The surface that this nanobody covers on its target, a bacterial UxaA family hydrolase, is mostly helical. It offers a nonpolar patch of phenylalanine and alanine, a more polar stretch of glutamate and glutamine beside a methionine, and a lysine from a neighbouring strand. All structures and binding effects described here are computed, not measured.

Target sequence, possibly a single domain: MNDLITSKNNSLGSGYLRADGRKGIRNIVLIVYLVECARHVAQKIALQFDEQQVQMIGFSGCYPNSYAERMMHSLCTQPNVGAVLLVSLGCESFNGSSLLKHVEASNRPVKLVGIQQTGGTKMAIEEGKQFITFALAQLDQVP

Starting nanobody: QVQLQESGGGLVQPGGSLRLSCAASGTISSRYSYGWYRQAPGKERELVASIYPGDFTNYAESVEGRFTISRDNVKNTLYLQMNSLKPEDTAMYYCRDQDSQSWGQGTQVTVSS

This is the structural model for those sequences.
């Protein structure tokens, strides 16, 4: 055996296990951009917070395949994800409402911020920032 | 589709107070988030205040300490209490259901001597 401690067969993910070995000790807020054009808004929101608490993922391009959609549903409901901010442009083919409902059903805070529906980039950033501030406050109170 | 109607705007002198109301056709829910926004002539609309589940609130720096967002689930109404009003608070004020993304039609607030 290369290493009696690890034995290589019980890893759930290299970063998670190497950090401290305990599941769910860190609750993160996930920012998800639903189309490439929304990435810059998601990034500007994420940069205002500690990356240990707020992480960003998303879709490249405008038309994610069904595998990418299913993967995103799974990622948003992982045990270490305590809240989700979805950032959309408003013209993408991905069904943001379906993802929103999926995360809502898991009883964690989730919000969809549409750049077009909020009236532009600046307002979307501010709505997103205020939601993340709320979400982080909620995570501090959850065991 | 939720319909929102603002009221309570008007003309007020600097230093005065106004209370804006937002009536919803559906339910103002303690489980949803709502916001007040404003738009001055020639300016972009800006978020002024938000209220979240558990009555957690957030404010823009320009109004913090002067404005208070609240809701009354019995009356199905969202409020914005605006104190110590300044001429730069002059704007059309809108309420919004941030979950359904519905906007109200707005109510004008004018702060002038």
């Amino acid at each position: 055996m290369n290493d009696l401690i690890t034995s290589k067969n019980n890893s759930l993910g290299s970063g998670y296990l190497r950090a401290d070995g305990r599941k769910g000790i860190r609750n993160i807020v996930l920012i998800v951009y639903l189309v490439e054009c929304a990435r810059h808004v998601a990034q500007k929101i994420a940069l205002q917070f500690d990356e240990q608490q707020v992480q960003m993922i998303g879709f490249s391009g405008c038309y994610p395949n069904s595998y990418a959609e299913r993967m995103m549903h799974s990622l948003c409901t992982q045990p270490n994800v305590g809240a989700v901010l979805l950032v959309s442009l408003g013209c993408e083919s991905f069904n943001g409402s379906s993802l929103l409902k999926h995360v809502e059903a898991s009883n964690r805070p989730v919000k969809l911020v549409g750049i077009q529906q909020t009236g532009g980039t600046k307002m979307a950033i501010e709505e997103g920032k205020q939601f993340i501030t709320f979400a982080l406050a909620q995570l501090d109170q959850v065991p | 589709q939720v319909q929102l109607q603002e009221s309570g705007g008007g003309l007020v002198q600097p230093g005065g107070s106004l209370r804006l109301s937002c009536a919803a056709s559906g339910t103002i829910s303690s489980r949803y988030s709502y916001g007040w926004y404003r738009q001055a002539p020639g300016k972009e609309r800006e978020l002024v205040a938000s209220i979240y589940p558990g009555d957690f609130t957030n404010y823009a720096e320009s109004v913090e300490g002067r404005f208070t967002i609240s809701r009354d689930n019995v009356k199905n109404t969202l409020y914005l209490q605006m104190n110590s009003l300044k001429p730069e608070d002059t704007a059309m004020y809108y309420c919004r259901d941030q979950d359904s993304q519905s906007w109200g039609q707005g109510t004008q607030v004018t702060v002038s001597s």

Residues are numbered sequentially along each chain, not by an antibody scheme. The binder's CDR2 loop lies over target Gln130, Phe131, Phe134 and Ala137, while its framework covers target Met123, Glu126 and Glu127. CDR1 reaches target Lys111, and CDR3 meets that lysine along with target Gln117, Thr118 and Glu127. Each trial mutates the best design so far, called the incumbent, and is compared with it.

## Trial 1: position 52

Mutating binder Tyr52 to Asn weakens the modelled interaction. This CDR2 tyrosine rests against target Gln130, Phe131 and Phe134 and hydrogen bonds to the Phe131 backbone. The variant has no reliable pose, but a short amide probably cannot replace the ring's broad surface.

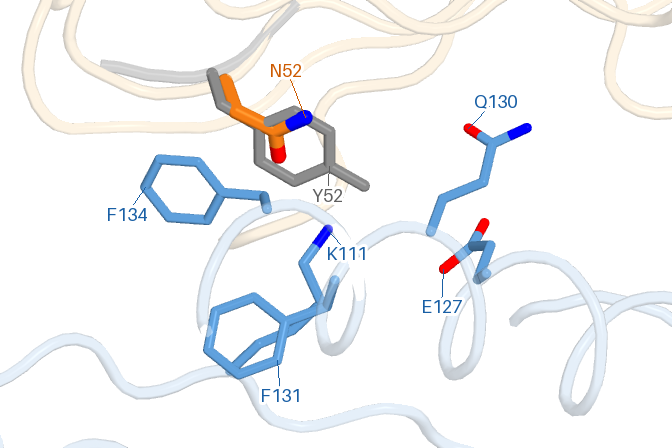
Binder Tyr52 (gray) to Asn (orange), with target Lys111, Glu127, Gln130, Phe131 and Phe134 in blue. Throughout, dashed lines are the polar contacts of just the one model drawn; some don't hold up in repeat predictions, and the text doesn't count them.

## Trial 2: position 98

With binder Gln98 changed to Trp in CDR3, the design ranks far lower. The glutamine lies against target Lys111 and hydrogen bonds to it. Tryptophan is much bulkier and has no side-chain oxygen to accept that bond, a plausible cause, although its placement is uncertain.

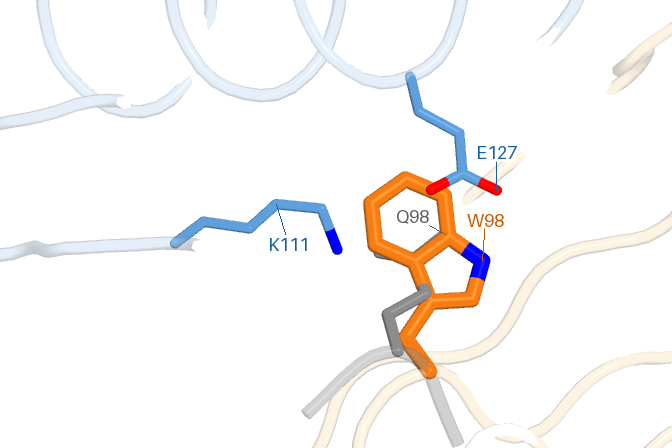
Binder Gln98 to Trp, with target Lys111 and Glu127.

## Trial 3: positions 56 and 58

Two binder CDR2 mutations, Phe56 to Val and Asn58 to Arg, lower the ranking. In the incumbent, the phenylalanine covers target Phe134 and Ala137, and the asparagine hydrogen bonds to the backbone of target Gln130. The new contacts are unresolved, and either the lost ring or the long, charged arginine could be responsible.

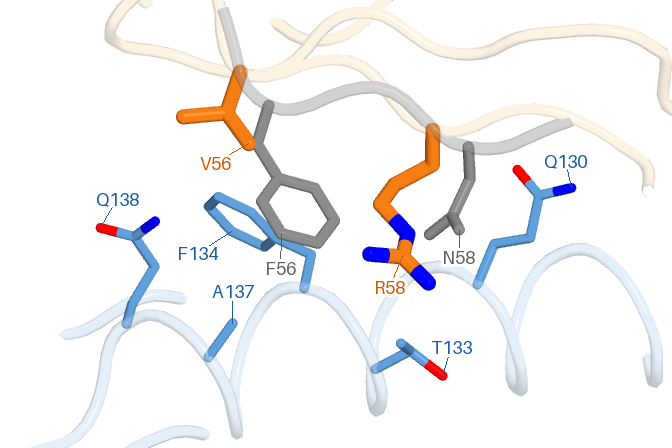
Binder Phe56 to Val and Asn58 to Arg, with target Gln130, Thr133, Phe134 and Ala137.

## Trial 4: position 52

Binder Tyr52 to Val makes the modelled interaction much weaker. No dependable pose emerges, but valine seems too short to span target Gln130, Phe131 and Phe134 as the ring does. Nonpolar character alone is apparently insufficient here.

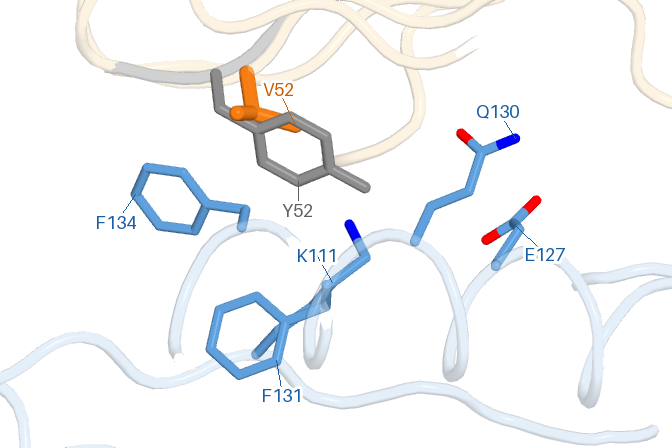
Binder Tyr52 to Val, with target Gln130, Phe131 and Phe134.

## Trial 5: positions 56 and 96

Combining binder Phe56 to Tyr with Arg96 to Leu ranks far lower. The first mutation keeps a ring where the binder meets target Phe134. The second removes a CDR3 arginine that lies against target Thr118 and forms a salt bridge with Glu127. Losing the charge is the larger chemical change, but the pose is uncertain and this trial cannot separate the two.

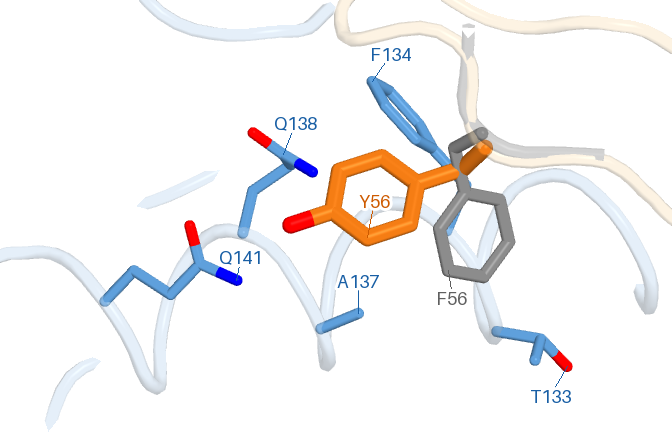
Binder Phe56 to Tyr, overlaid on the incumbent's pose, with target Thr133, Phe134 and Ala137.

## Trial 6: positions 33 and 52

When binder Ser33 becomes Ile and Tyr52 becomes Lys, the modelled interaction weakens sharply. The CDR1 serine hydrogen bonds to target Lys111, which an isoleucine side chain cannot do, and the new lysine would bring a charge toward target Phe131 and Phe134. With no trustworthy pose, the share of each mutation is unknown.

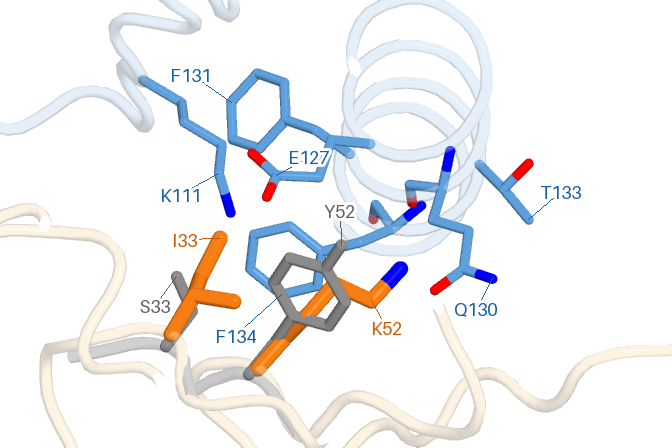
Binder Ser33 to Ile and Tyr52 to Lys, overlaid on the incumbent's pose, with target Lys111, Phe131 and Phe134.

## Trial 7: positions 33 and 53

A binder carrying Ser33 to Asn and Pro53 to Met ranks far below the incumbent. The proline touches target Phe134 and may stiffen CDR2, whereas methionine is flexible. Asparagine adds bulk near target Lys111. Either could disturb the fit, but the variant cannot be placed with confidence.

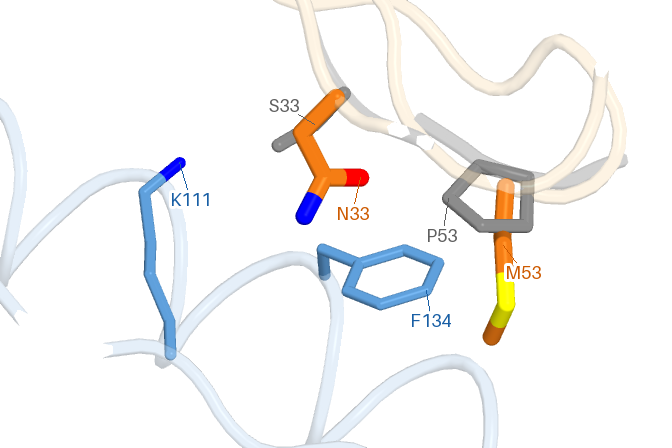
Binder Ser33 to Asn and Pro53 to Met, overlaid on the incumbent's pose, with target Lys111 and Phe134.

## Trial 8: position 56

Changing binder Phe56 to His gives a weaker modelled interaction. The histidine's contacts are uncertain. Its ring is smaller and more polar, which probably suits the hydrocarbon surface of target Phe134 and Ala137 less well.

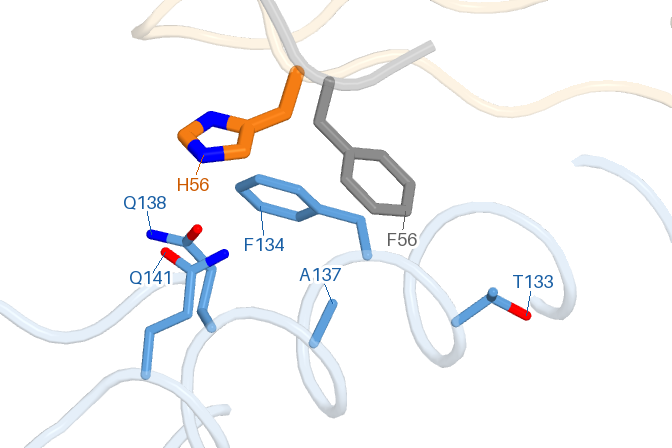
Binder Phe56 to His, with target Thr133, Phe134 and Ala137.

## Trial 9: positions 56 and 96

Together, binder Phe56 to Asn and Arg96 to Val rank much lower. They remove both the ring that covers target Phe134 and the charge that pairs with target Glu127. The model settles on no clear pose, and neither loss can be singled out.

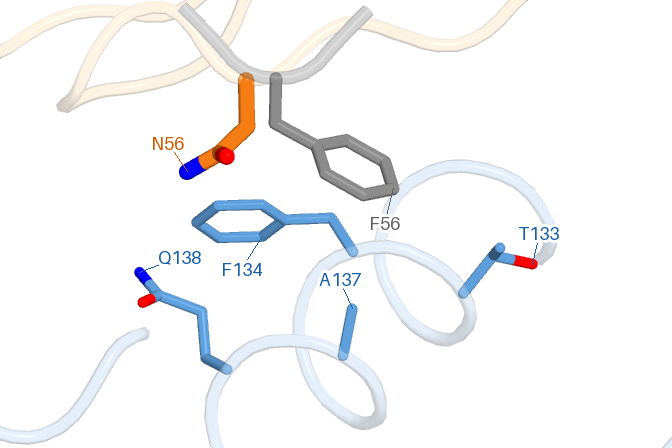
Binder Phe56 to Asn, with target Thr133, Phe134 and Ala137.

## Trial 10: position 33

Mutating binder Ser33 to Ala strengthens the modelled interaction, and this variant replaces the starting design as incumbent. The hydrogen bond to target Lys111 disappears, and alanine only grazes the lysine, so the contacts do not explain the gain. Possibly the serine's bond does not repay the cost of taking its hydroxyl out of water.

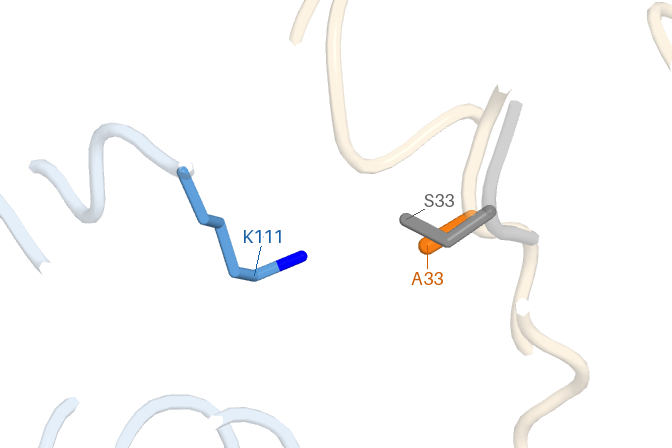
Binder Ser33 to Ala, with target Lys111.

## Trial 11: position 52

With binder Tyr52 changed to Phe, the design ranks higher, and the mutation is carried forward alongside Ala33. The ring still sits against target Gln130, Phe131 and Phe134. The hydrogen bond to the Phe131 backbone is gone, as is the packing of binder Trp103 against target Met123. Read with the asparagine and valine results, this suggests that the ring is what matters and that the hydroxyl is dispensable in these largely nonpolar surroundings.

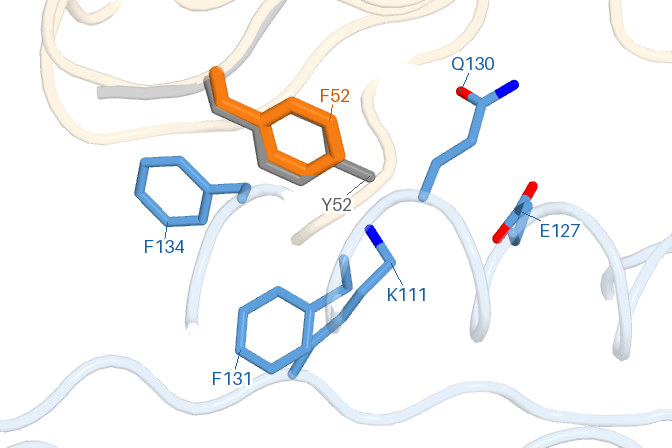
Binder Tyr52 to Phe, with target Gln130, Phe131 and Phe134.

## Trial 12: position 33

Binder Ala33 to Gln makes the modelled interaction weaker, so alanine stays. Glutamine restores a hydrogen bond to target Lys111, which alanine hardly reaches. Both side chains seen to make this bond rank below alanine, perhaps because dehydrating and immobilizing a polar group here costs more than the bond returns.

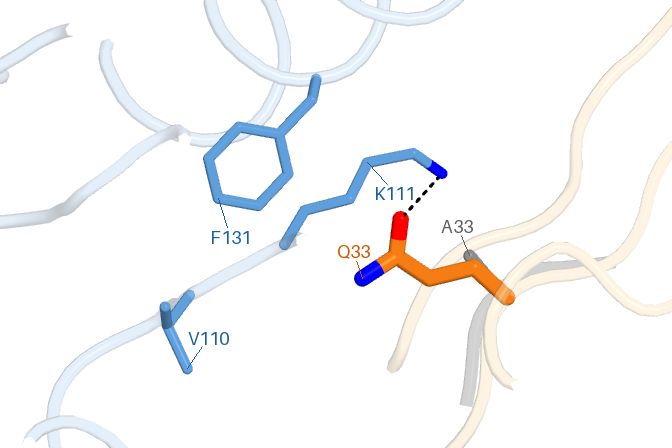
Binder Ala33 to Gln, with target Val110, Lys111 and Phe131.

## Trial 13: position 96

Changing binder Arg96 to His drops the design far down the ranking. Histidine is shorter and mostly uncharged at neutral pH, so it is unlikely to preserve the salt bridge to target Glu127. No reliable pose is available to confirm this.

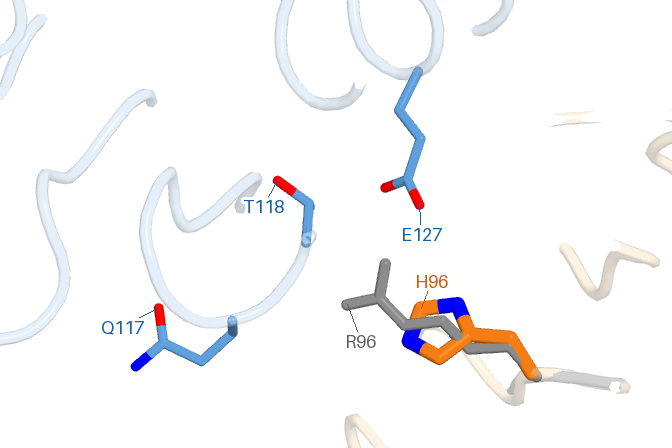
Binder Arg96 to His, overlaid on the incumbent's pose, with target Gln117, Thr118 and Glu127.

## Trial 14: position 58

Binder Asn58 to Gly leaves the ranking essentially unchanged, and the incumbent stands. Glycine gives up most of the asparagine's contact with target Gln130. Elsewhere, binder Ser50 gains a backbone hydrogen bond to that glutamine, and binder Gln98 loses its packing against target Glu127. These changes may roughly cancel.

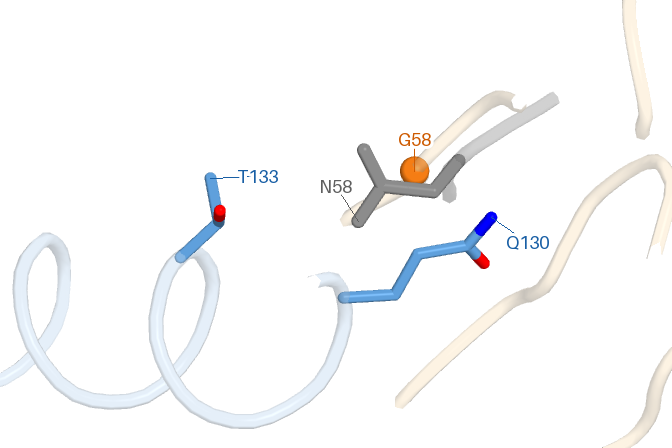
Binder Asn58 to Gly, with target Gln130 and Thr133.

## Trial 15: positions 56 and 101

Pairing binder Phe56 to Val with Gln101 to Asn weakens the modelled interaction. The incumbent's phenylalanine spans target Thr133, Phe134 and Ala137, while valine reaches only Phe134. In CDR3, asparagine keeps the glutamine's contact with target Gln117. The reduced nonpolar coverage is the more visible loss, although neither mutation is tested alone.

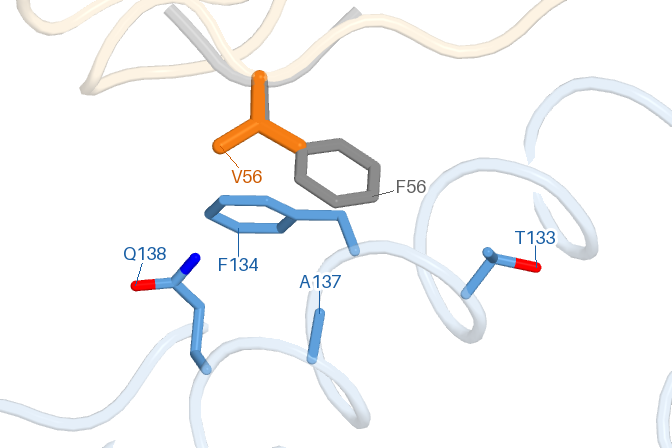
Binder Phe56 to Val, with target Thr133, Phe134 and Ala137.

## Trial 16: position 56

When binder Phe56 becomes Met, the design ranks far lower. Its position on the target is uncertain. Methionine is large and nonpolar, but a flexible chain may be a poor substitute for a flat, rigid ring over target Thr133, Phe134 and Ala137.

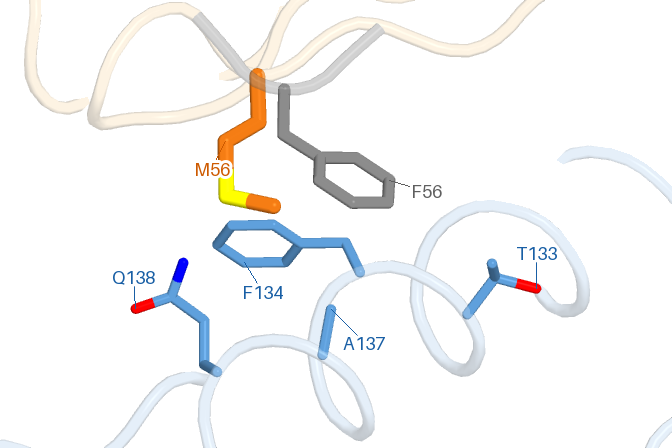
Binder Phe56 to Met, with target Thr133, Phe134 and Ala137.

## Trial 17: position 96

On its own, binder Arg96 to Leu greatly weakens the modelled interaction. The pose is unresolved, but leucine has no charge to offer target Glu127, which again points to the salt bridge. This mutation could therefore account for the result of trial 5 without any harm from the tyrosine.

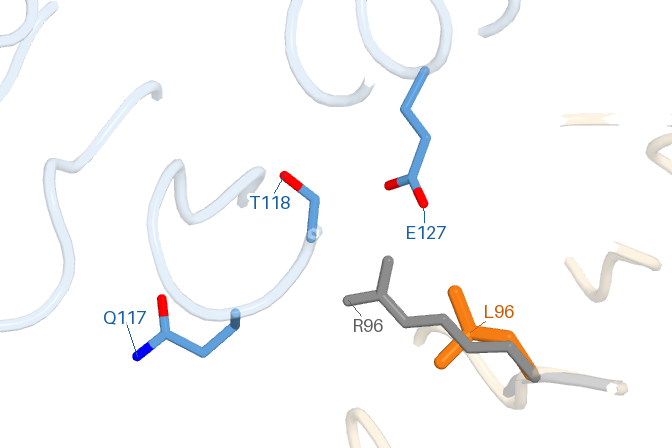
Binder Arg96 to Leu, overlaid on the incumbent's pose, with target Gln117, Thr118 and Glu127.

## Trial 18: positions 56 and 58

Combining binder Phe56 to Tyr with Asn58 to Val ranks far higher, and both mutations are kept. Tyrosine maintains the ring contact with target Phe134 and Ala137 but leaves Thr133. Valine takes up that threonine while retaining the asparagine's contact with target Gln130, and binder Ser50 gains a backbone hydrogen bond to the same glutamine. Valine's branched hydrocarbon plausibly suits the threonine methyl group and the glutamine methylenes, but the gain can be credited only to the pair.

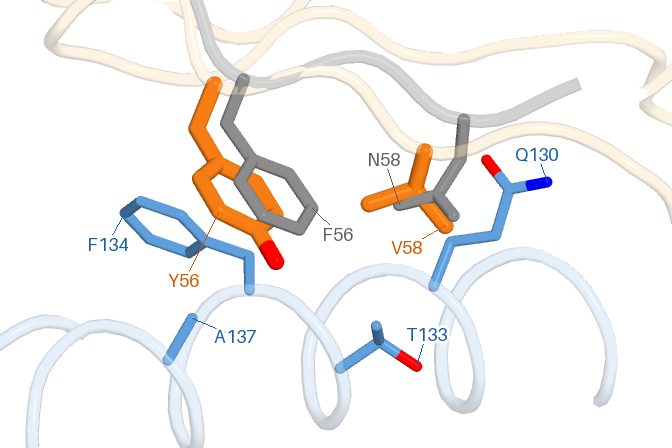
Binder Phe56 to Tyr and Asn58 to Val, with target Gln130, Thr133, Phe134 and Ala137.

## The design and its interface

The best design overall carries Ser33 to Ala, Tyr52 to Phe, Phe56 to Tyr and Asn58 to Val. It ranks far above the start, and its interface is predicted with confidence.

Final nanobody: QVQLQESGGGLVQPGGSLRLSCAASGTISSRYAYGWYRQAPGKERELVASIFPGDYTVYAESVEGRFTISRDNVKNTLYLQMNSLKPEDTAMYYCRDQDSQSWGQGTQVTVSS

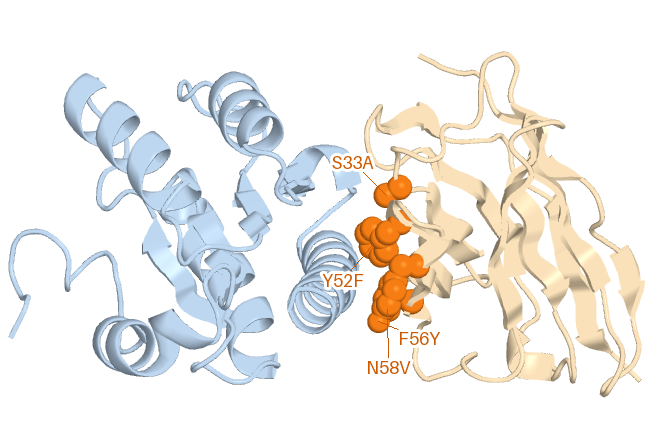
The final complex, with the target in pale blue, the binder in pale orange and the side chains that differ from the start as orange spheres.

The predictions favor six-membered aromatic rings over the target's nonpolar patch: phenylalanine at binder position 52, against target Phe131 and Phe134, and phenylalanine or tyrosine at binder position 56, against target Phe134 and Ala137. The highest-ranked arrangement pairs that tyrosine with valine at binder position 58. On the polar side, they favor keeping binder Arg96 for its salt bridge to target Glu127 and binder Gln98 for its hydrogen bond to target Lys111, with a small alanine at binder position 33. Binder Tyr37, Arg45, Leu47 and Ser50, which are never varied, cover the helix from target Met123 to Gln130.

The changes to avoid, by these predictions, are small or flexible replacements for either ring, loss of the arginine, a bulky tryptophan at binder position 98, and polar groups at binder positions 33 and 52, where designs rank higher without the extra hydrogen bond.